# Changing a nanobody against Roseivivax acylphosphatase

The target is acylphosphatase from Roseivivax: MAEIAAKVTVRGKVQGVGYRAYVQEKAAGAHVRGWVRNAEDGSVEALLAGEALDIEKVVQEMRGGPSGAQVEDVQSAPASTDEARGCKDLVVRQ

The starting nanobody, numbered sequentially like the target: QVQLVESGGGLVQAEGSLRLSCLVSGDAFQANSKGWYRQAPGKQREFVARILLLWLKEYADSVRGRFTISKDNSKKTLYLQMGSLQPEDTAVYYCRLNYRRDYWGQGTQVTVSS

The predicted pose of the binder on its target:
């Protein structure tokens, strides 16, 4: 029942390849809300909030990524659901 | 190829302890989800403990407080420390990974005598 949040960082060839839209699609299908953004160091960062198993499904998809991406590393850490405040779905941030 | 090799099962008296190990081949240890399941004779396989999202530990109510799941990334090994064992814990214990699909070990027998 409890909603949790995870901060996920994805490294590799992951910017400029449709990665954020890919995450939005997978999150919508899994009922996961939060945000995703391109970080200045070249990584993609996502804050995912939802049920643990739903977040797990999204992270598994992120490990593969869209065609054109080359995912080299995926890291996950606990986060507060407060970081997804105001996010009713998965939104792209700057 | 993905291989999961369980070890550490055996015969133990009630209130005893065992530590199960699951050695995982190659890159499959990167799986986000790793866990232990068990199957007693005549029963369906049931969840025991798992790690989700690389860090979130979950336990079945029947083992909470008695069992501890952990992992050692350098040894590519998943562990289940089982304490305060009871005859009802008698089962074959299976290691499971989800790494693009489900992978299961062959199981290790745990028998708890009274």
């Amino acid at each position: 029942m409890a909603e949790i949040a995870a901060k996920v960082t994805v490294r590799g060839k992951v910017q400029g390849v449709g990665y954020r839209a890919y995450v939005q699609e997978k999150a919508a299908g899994a009922h996961v809300r939060g945000w995703v953004r391109n970080a200045e160091d070249g990584s993609v960062e996502a804050l995912l909030a939802g049920e643990a198993l739903d977040i797990e499904k999204v992270v598994q998809e992120m490990r593969g990524g869209p065609s054109g991406a080359q995912v080299e590393d995926v890291q996950s850490a606990p986060a507060s659901t407060d970081e997804a405040r105001g996010c009713k779905d998965l939104v792209v941030r700057q | 190829q993905v291989q999961l090799v369980e070890s550490g099962g055996g015969l133990v008296q009630a209130e005893g302890s065992l530590r199960l190990s699951c050695l995982v081949s190659g890159d499959a240890f990167q799986a986000n989800s790793k866990g232990w399941y068990r199957q007693a004779p005549g029963k369906q396989r049931e969840f025991v403990a798992r790690i989700l999202l690389l860090w979130l530990k979950e336990y079945a109510d029947s083992v909470r407080g008695r069992f501890t799941i952990s992992k050692d990334n350098s040894k590519k090994t998943l562990y289940l420390q089982m304490g305060s064992l009871q005859p009802e814990d008698t089962a074959v214990y299976y290691c499971r990974l989800n790494y693009r699909r489900d992978y299961w070990g062959q199981g290790t027998q745990v028998t708890v005598s009274s």

All structures and outcomes here are computed predictions, and none comes from an experiment.

## Ala31 to Thr, Asn32 to Ala and Asn98 to Tyr

The predicted effect of changing the binder's Ala31 to Thr, Asn32 to Ala and Asn98 to Tyr is stronger binding, so this candidate becomes the incumbent, the design to beat.

In CDR1, Ala31 had no steady contact, whereas Thr31 rests against the target's helical Arg63 and adds a backbone hydrogen bond to it. Ala32 gives up Asn32's bond to that arginine. In CDR3, Tyr98 gains a backbone hydrogen bond to target Gln60. The binder's Ser33 also gains bonds to Glu56 and Gln60, but no single change can take the credit.

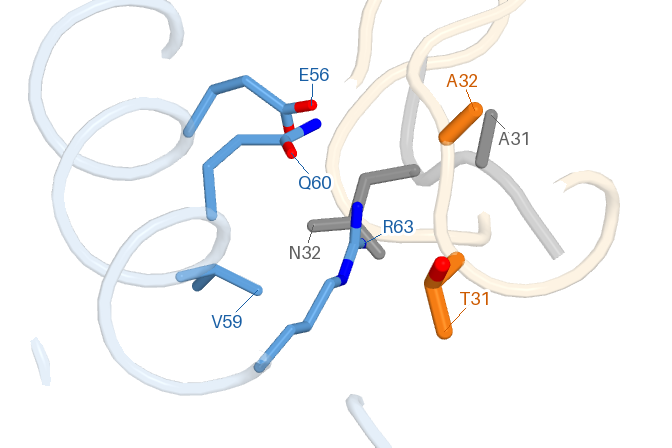
Asn32 to Ala and Ala31 to Thr near target Gln60 and Arg63, with old side chains gray, new ones orange and target residues blue. Only one of the repeated predictions is pictured each time, with dashes for its possible hydrogen bonds; only those that persist from model to model count as bonds in the text.

## Trp55 to Arg

In the Trp55 to Arg variant, the predicted hold on the target is far weaker. This CDR2 tryptophan lies against the target's strand residues Ser76, Ala77 and Pro78 and hydrogen-bonds to Ser76. With arginine, no reliable pose emerges, perhaps because a flexible, charged chain cannot replace a broad ring.

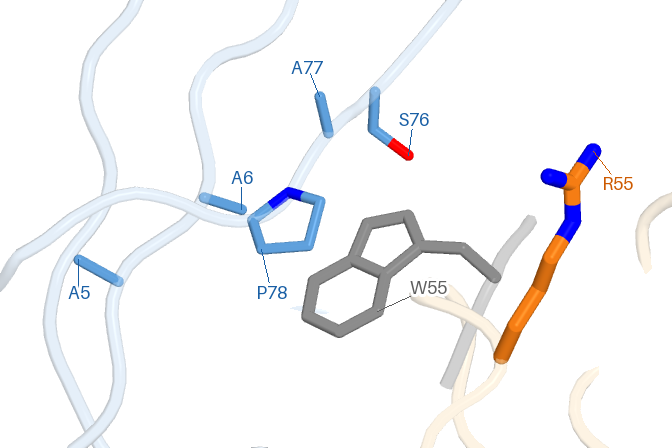
Trp55 to Arg beside target Ser76, Ala77 and Pro78.

## Leu52 to Asn

The Leu52 to Asn candidate is predicted to be a much worse binder than the incumbent. The CDR2 leucine nestles against Ala52, Leu53 and Glu56 on the target's helix. Asparagine leaves the binder's placement uncertain, probably because its polar amide suits this largely greasy patch poorly.

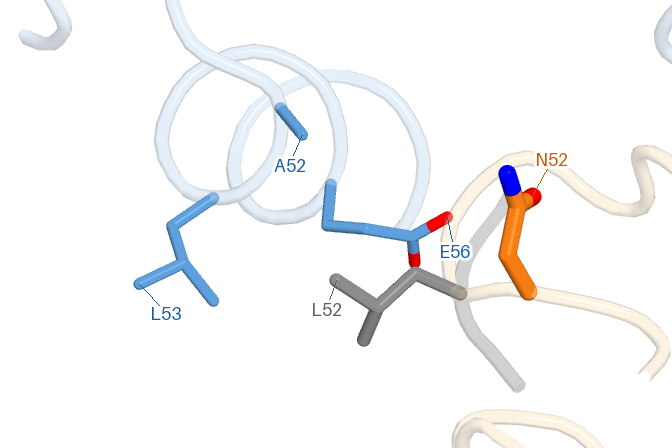
Leu52 to Asn beside target Ala52, Leu53 and Glu56.

## Ser33 to Phe

Grafting Ser33 to Phe onto the incumbent loosens its modelled grip. Serine hydrogen-bonds to target Glu56 and Gln60, while phenylalanine has no hydroxyl and only grazes them. The binder's Leu54 and Tyr99 also lose contact with target Ser76 and Arg63, respectively, suggesting that the bulky ring disturbs the wider fit.

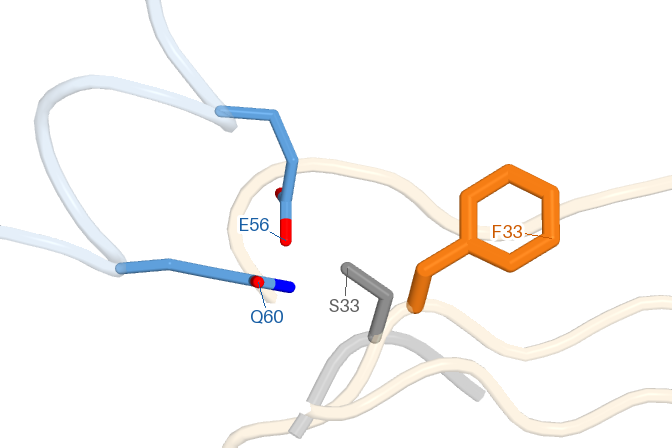
Ser33 to Phe near target Glu56 and Gln60.

## Trp55 to Ile

With Trp55 changed to Ile, predicted binding deteriorates sharply, and no dependable pose remains. Isoleucine is hydrophobic, but it lacks the ring that covers target Ser76 through Pro78 and has no side-chain hydrogen-bond donor. Taken with arginine, this suggests that tryptophan's shape matters.

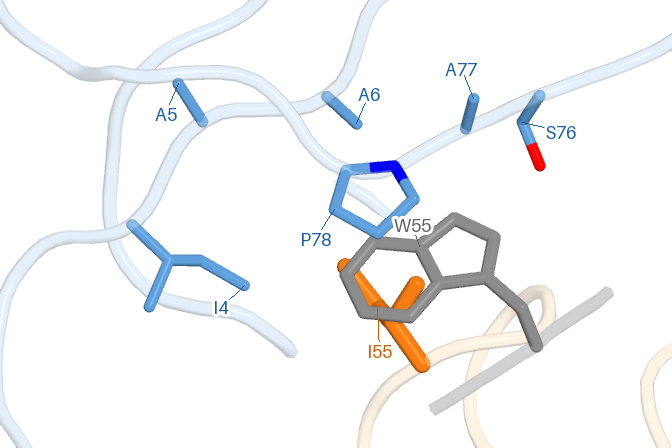
Trp55 to Ile beside target Ser76, Ala77 and Pro78.

## Leu53 to Gln

As far as predicted binding goes, Leu53 to Gln is highly detrimental. The binder's Leu53, in CDR2, sits against target Ile55 and Glu56, with backbone hydrogen bonds to Glu56 and Ser76, linking helix and strand. Glutamine has the same backbone yet yields no trustworthy pose, which implies that the nonpolar side chain helps seat the loop.

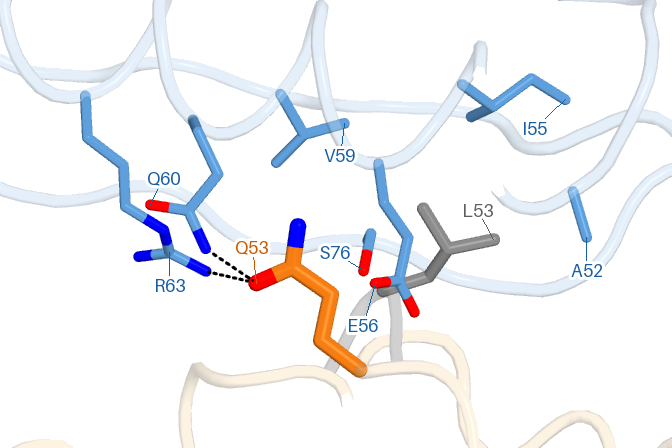
Leu53 to Gln among target Ile55, Glu56, Val59 and Ser76.

## Tyr99 to Glu

The expected effect of Tyr99 to Glu is that binding gets neither stronger nor weaker, so the incumbent stays. The CDR3 tyrosine leans on target Arg63, while glutamate, despite a complementary charge, only brushes Arg63 and Gln60. The binder's Ser33 loses its hydrogen bonds, and Leu54 its contact with target Ser76. The contacts do not explain why these losses cost so little.

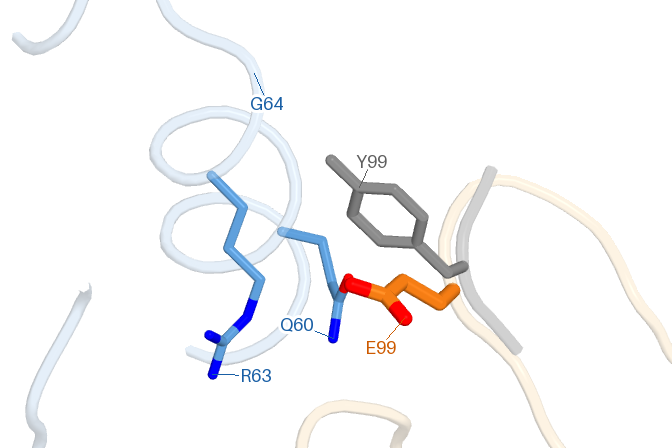
Tyr99 to Glu near target Gln60 and Arg63.

## Ser33 to Lys

In the Ser33 to Lys variant, the computed hold is much weaker. Lysine might in principle pair with target Glu56, but serine's bonds to Glu56 and Gln60 give way to an unresolved pose. As with phenylalanine, the side chain may be too large.

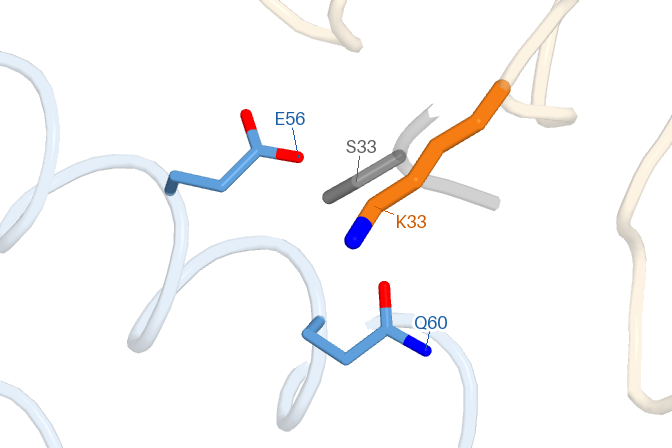
Ser33 to Lys near target Glu56 and Gln60.

## Ser33 to Asn, Leu52 to Arg and Tyr99 to Arg

The candidate combining Ser33 to Asn, Leu52 to Arg and Tyr99 to Arg is expected to bind far worse than the incumbent, and has no credible pose. It enlarges the serine beside target Glu56, puts charge on the patch around target Ala52 and Leu53, and replaces the ring against Arg63 with a like charge. Any of these could contribute.

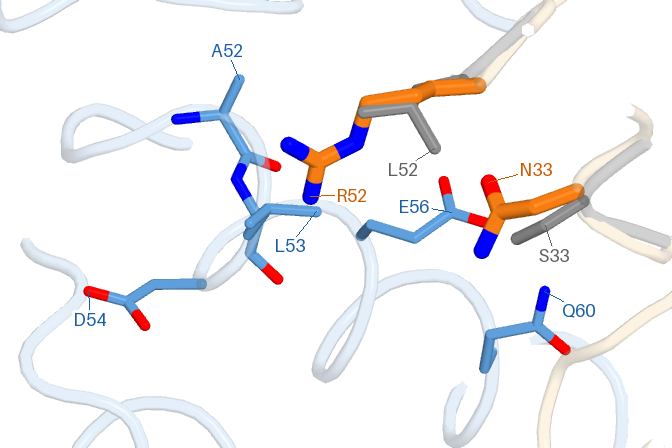
Leu52 to Arg and Ser33 to Asn, laid onto the earlier design's pose, near target Ala52, Leu53, Glu56 and Gln60.

## Thr31 to Arg, Ser33 to Val and Leu53 to Phe

Grafting Thr31 to Arg, Ser33 to Val and Leu53 to Phe onto the incumbent greatly loosens its predicted grip and leaves its position in doubt. Arginine could repel target Arg63, valine lacks serine's hydroxyl for Glu56 and Gln60, and phenylalanine may crowd Ile55. Their effects cannot be separated.

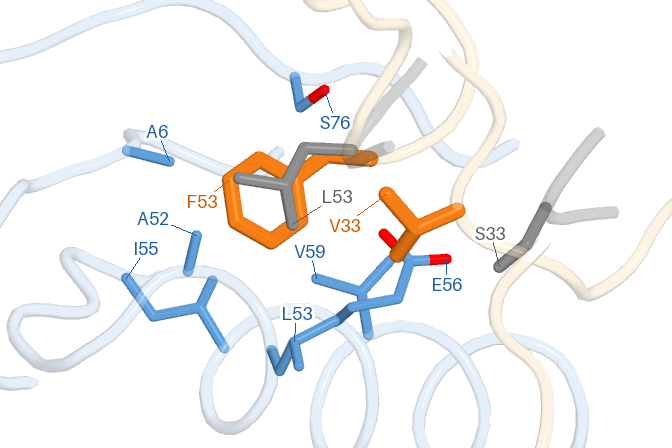
Leu53 to Phe and Ser33 to Val near target Ile55, Glu56, Val59 and Ser76.

## Leu56 to Tyr

With Leu56 changed to Tyr, predicted binding improves, and this candidate becomes the incumbent. The CDR2 leucine scarcely reached the target's strand residue Ile4 and helix residue Ala52, whereas tyrosine settles against both. That added nonpolar contact apparently outweighs losses elsewhere: the binder's Ser33 and Tyr98 no longer bond to target Gln60, and Leu54 leaves Ser76.

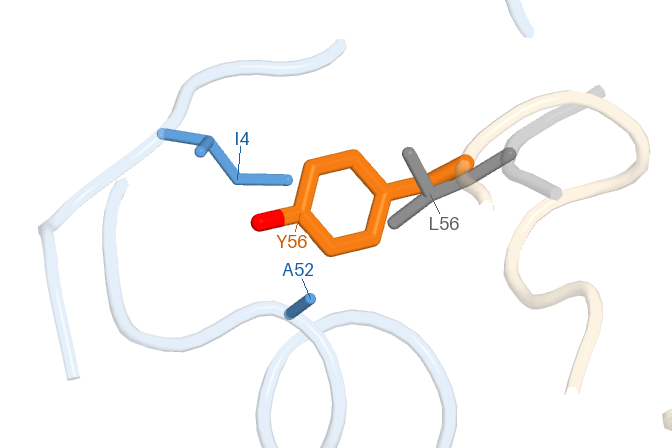
Leu56 to Tyr beside target Ile4 and Ala52.

## Leu53 to Tyr

For modelled binding, Leu53 to Tyr is severely detrimental. The binder's leucine now contacts target Val59 as well as Ile55 and Glu56, and keeps its backbone bonds. Tyrosine produces no convincing pose, suggesting that this recess is too tight for the ring.

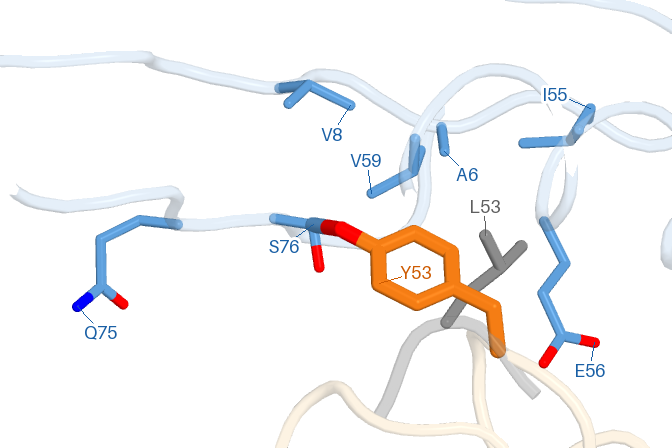
Leu53 to Tyr among target Ile55, Glu56, Val59 and Ser76.

## Leu53 to Asp

The predicted effect of Leu53 to Asp is far weaker binding, with no settled pose. In leucine's place, aspartate would bury a negative charge beside target Ile55 and Val59, close to acidic Glu56. Together with glutamine and tyrosine, it points to a site that selects for both size and nonpolar character.

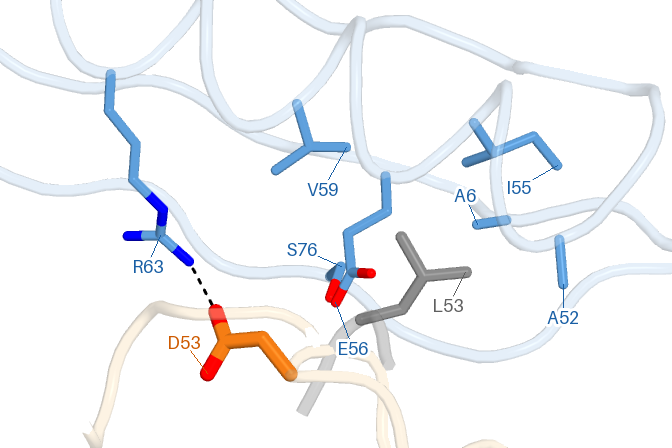
Leu53 to Asp among target Ile55, Glu56, Val59 and Ser76.

## Thr31 to Ser

In the Thr31 to Ser variant, the predicted hold is stronger, making it the new incumbent. Threonine by now makes its backbone hydrogen bond to target Gln60 while resting on Arg63. Serine keeps both interactions and adds a hydrogen bond to Arg63, perhaps because losing the methyl group lets the hydroxyl turn toward it.

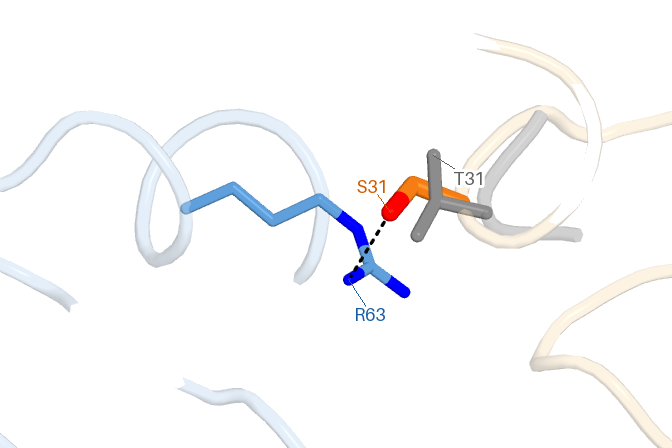
Thr31 to Ser beside target Arg63.

## Leu52 to Ile

The Leu52 to Ile candidate is predicted to bind about as well as the incumbent, which stays. Isoleucine covers the same target residues, Ala52, Leu53 and Glu56, while the binder's Ser33 trades close contact with Glu56 for a hydrogen bond. Given the asparagine result, hydrophobicity seems to matter more here than branching.

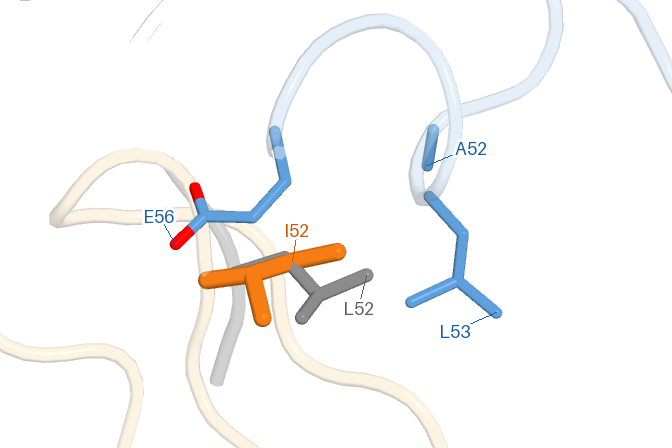
Leu52 to Ile beside target Ala52, Leu53 and Glu56.

## Ala28 to Asn, Ala32 to Thr and Lys57 to Pro

Grafting Ala28 to Asn, Ala32 to Thr and Lys57 to Pro onto the incumbent drastically loosens its computed grip, leaving no reliable pose. Ala28 in CDR1 and Lys57 in CDR2 had no steady target contact, and Ala32 only skimmed target Gln60, so contacts do not explain this. Proline might distort CDR2, but that change is not isolated.

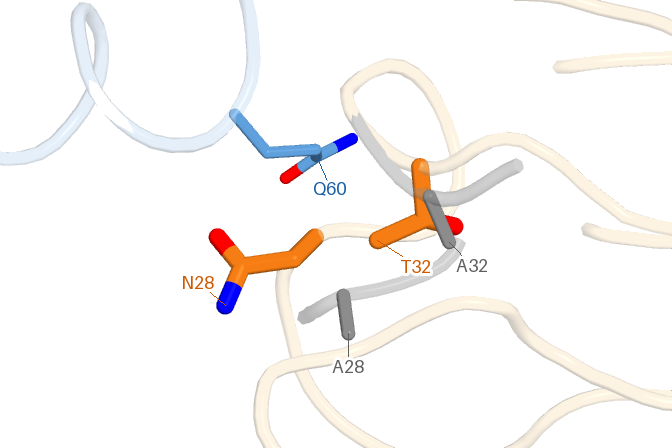
Ala32 to Thr and Ala28 to Asn, laid onto the earlier design's pose, with target Gln60.

## Ala32 to Thr

With Ala32 to Thr alone, predicted binding is essentially unchanged, and the incumbent stays. Threonine hydrogen-bonds to target Glu56 and Gln60, which alanine did not, but the binder's Ser31 loses its contacts with Gln60 and Arg63. Gain and loss seem to cancel. The previous candidate's collapse therefore probably involves Asn28, Pro57 or both.

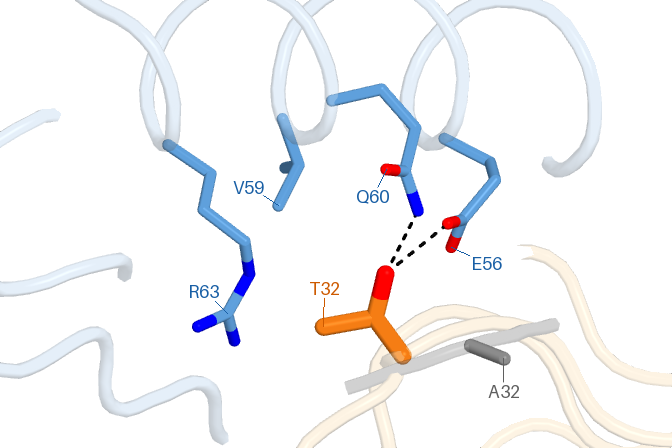
Ala32 to Thr near target Glu56, Gln60 and Arg63.

## The final design and what the target wants

The best design comes from the Thr31 to Ser candidate and differs from the start by Ser31, Ala32, Tyr56 and Tyr98. It is predicted to bind far better than the start, with moderate confidence in the modelled interface.

Its sequence is: QVQLVESGGGLVQAEGSLRLSCLVSGDAFQSASKGWYRQAPGKQREFVARILLLWYKEYADSVRGRFTISKDNSKKTLYLQMGSLQPEDTAVYYCRLYYRRDYWGQGTQVTVSS

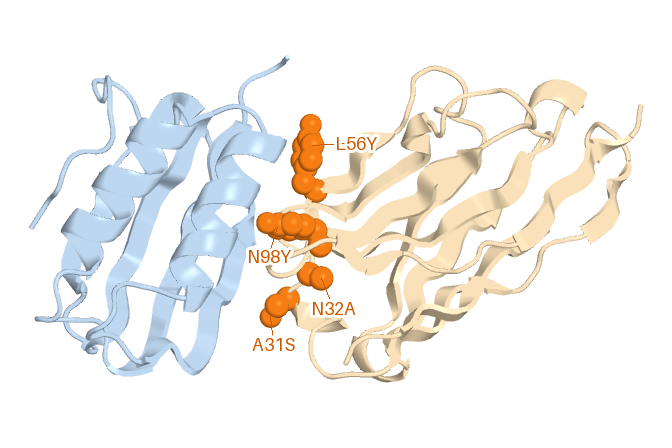
The final complex, with the target pale blue, the binder pale orange and side chains that differ from the start as orange spheres.

The predictions favor a hydrophobic CDR2 spanning the target's helix and neighboring strands. Binder position 52 takes leucine or isoleucine against target Ala52 and Leu53. Position 53 favors leucine against Ile55, Glu56 and Val59, with backbone bonds to Glu56 and Ser76. Position 55 favors tryptophan over Ala6 and Ser76 through Pro78, and position 56 favors tyrosine reaching Ile4 and Ala52.

Along the helix's polar stretch, the predictions favor small CDR1 residues: serine at 31 for target Gln60 and Arg63, alanine or threonine at 32, and serine at 33 beside Glu56. Position 99 accepts tyrosine or glutamate. They disfavor bulk at 33, a polar residue at 52, polar, charged or larger residues at 53, and giving up the tryptophan at 55.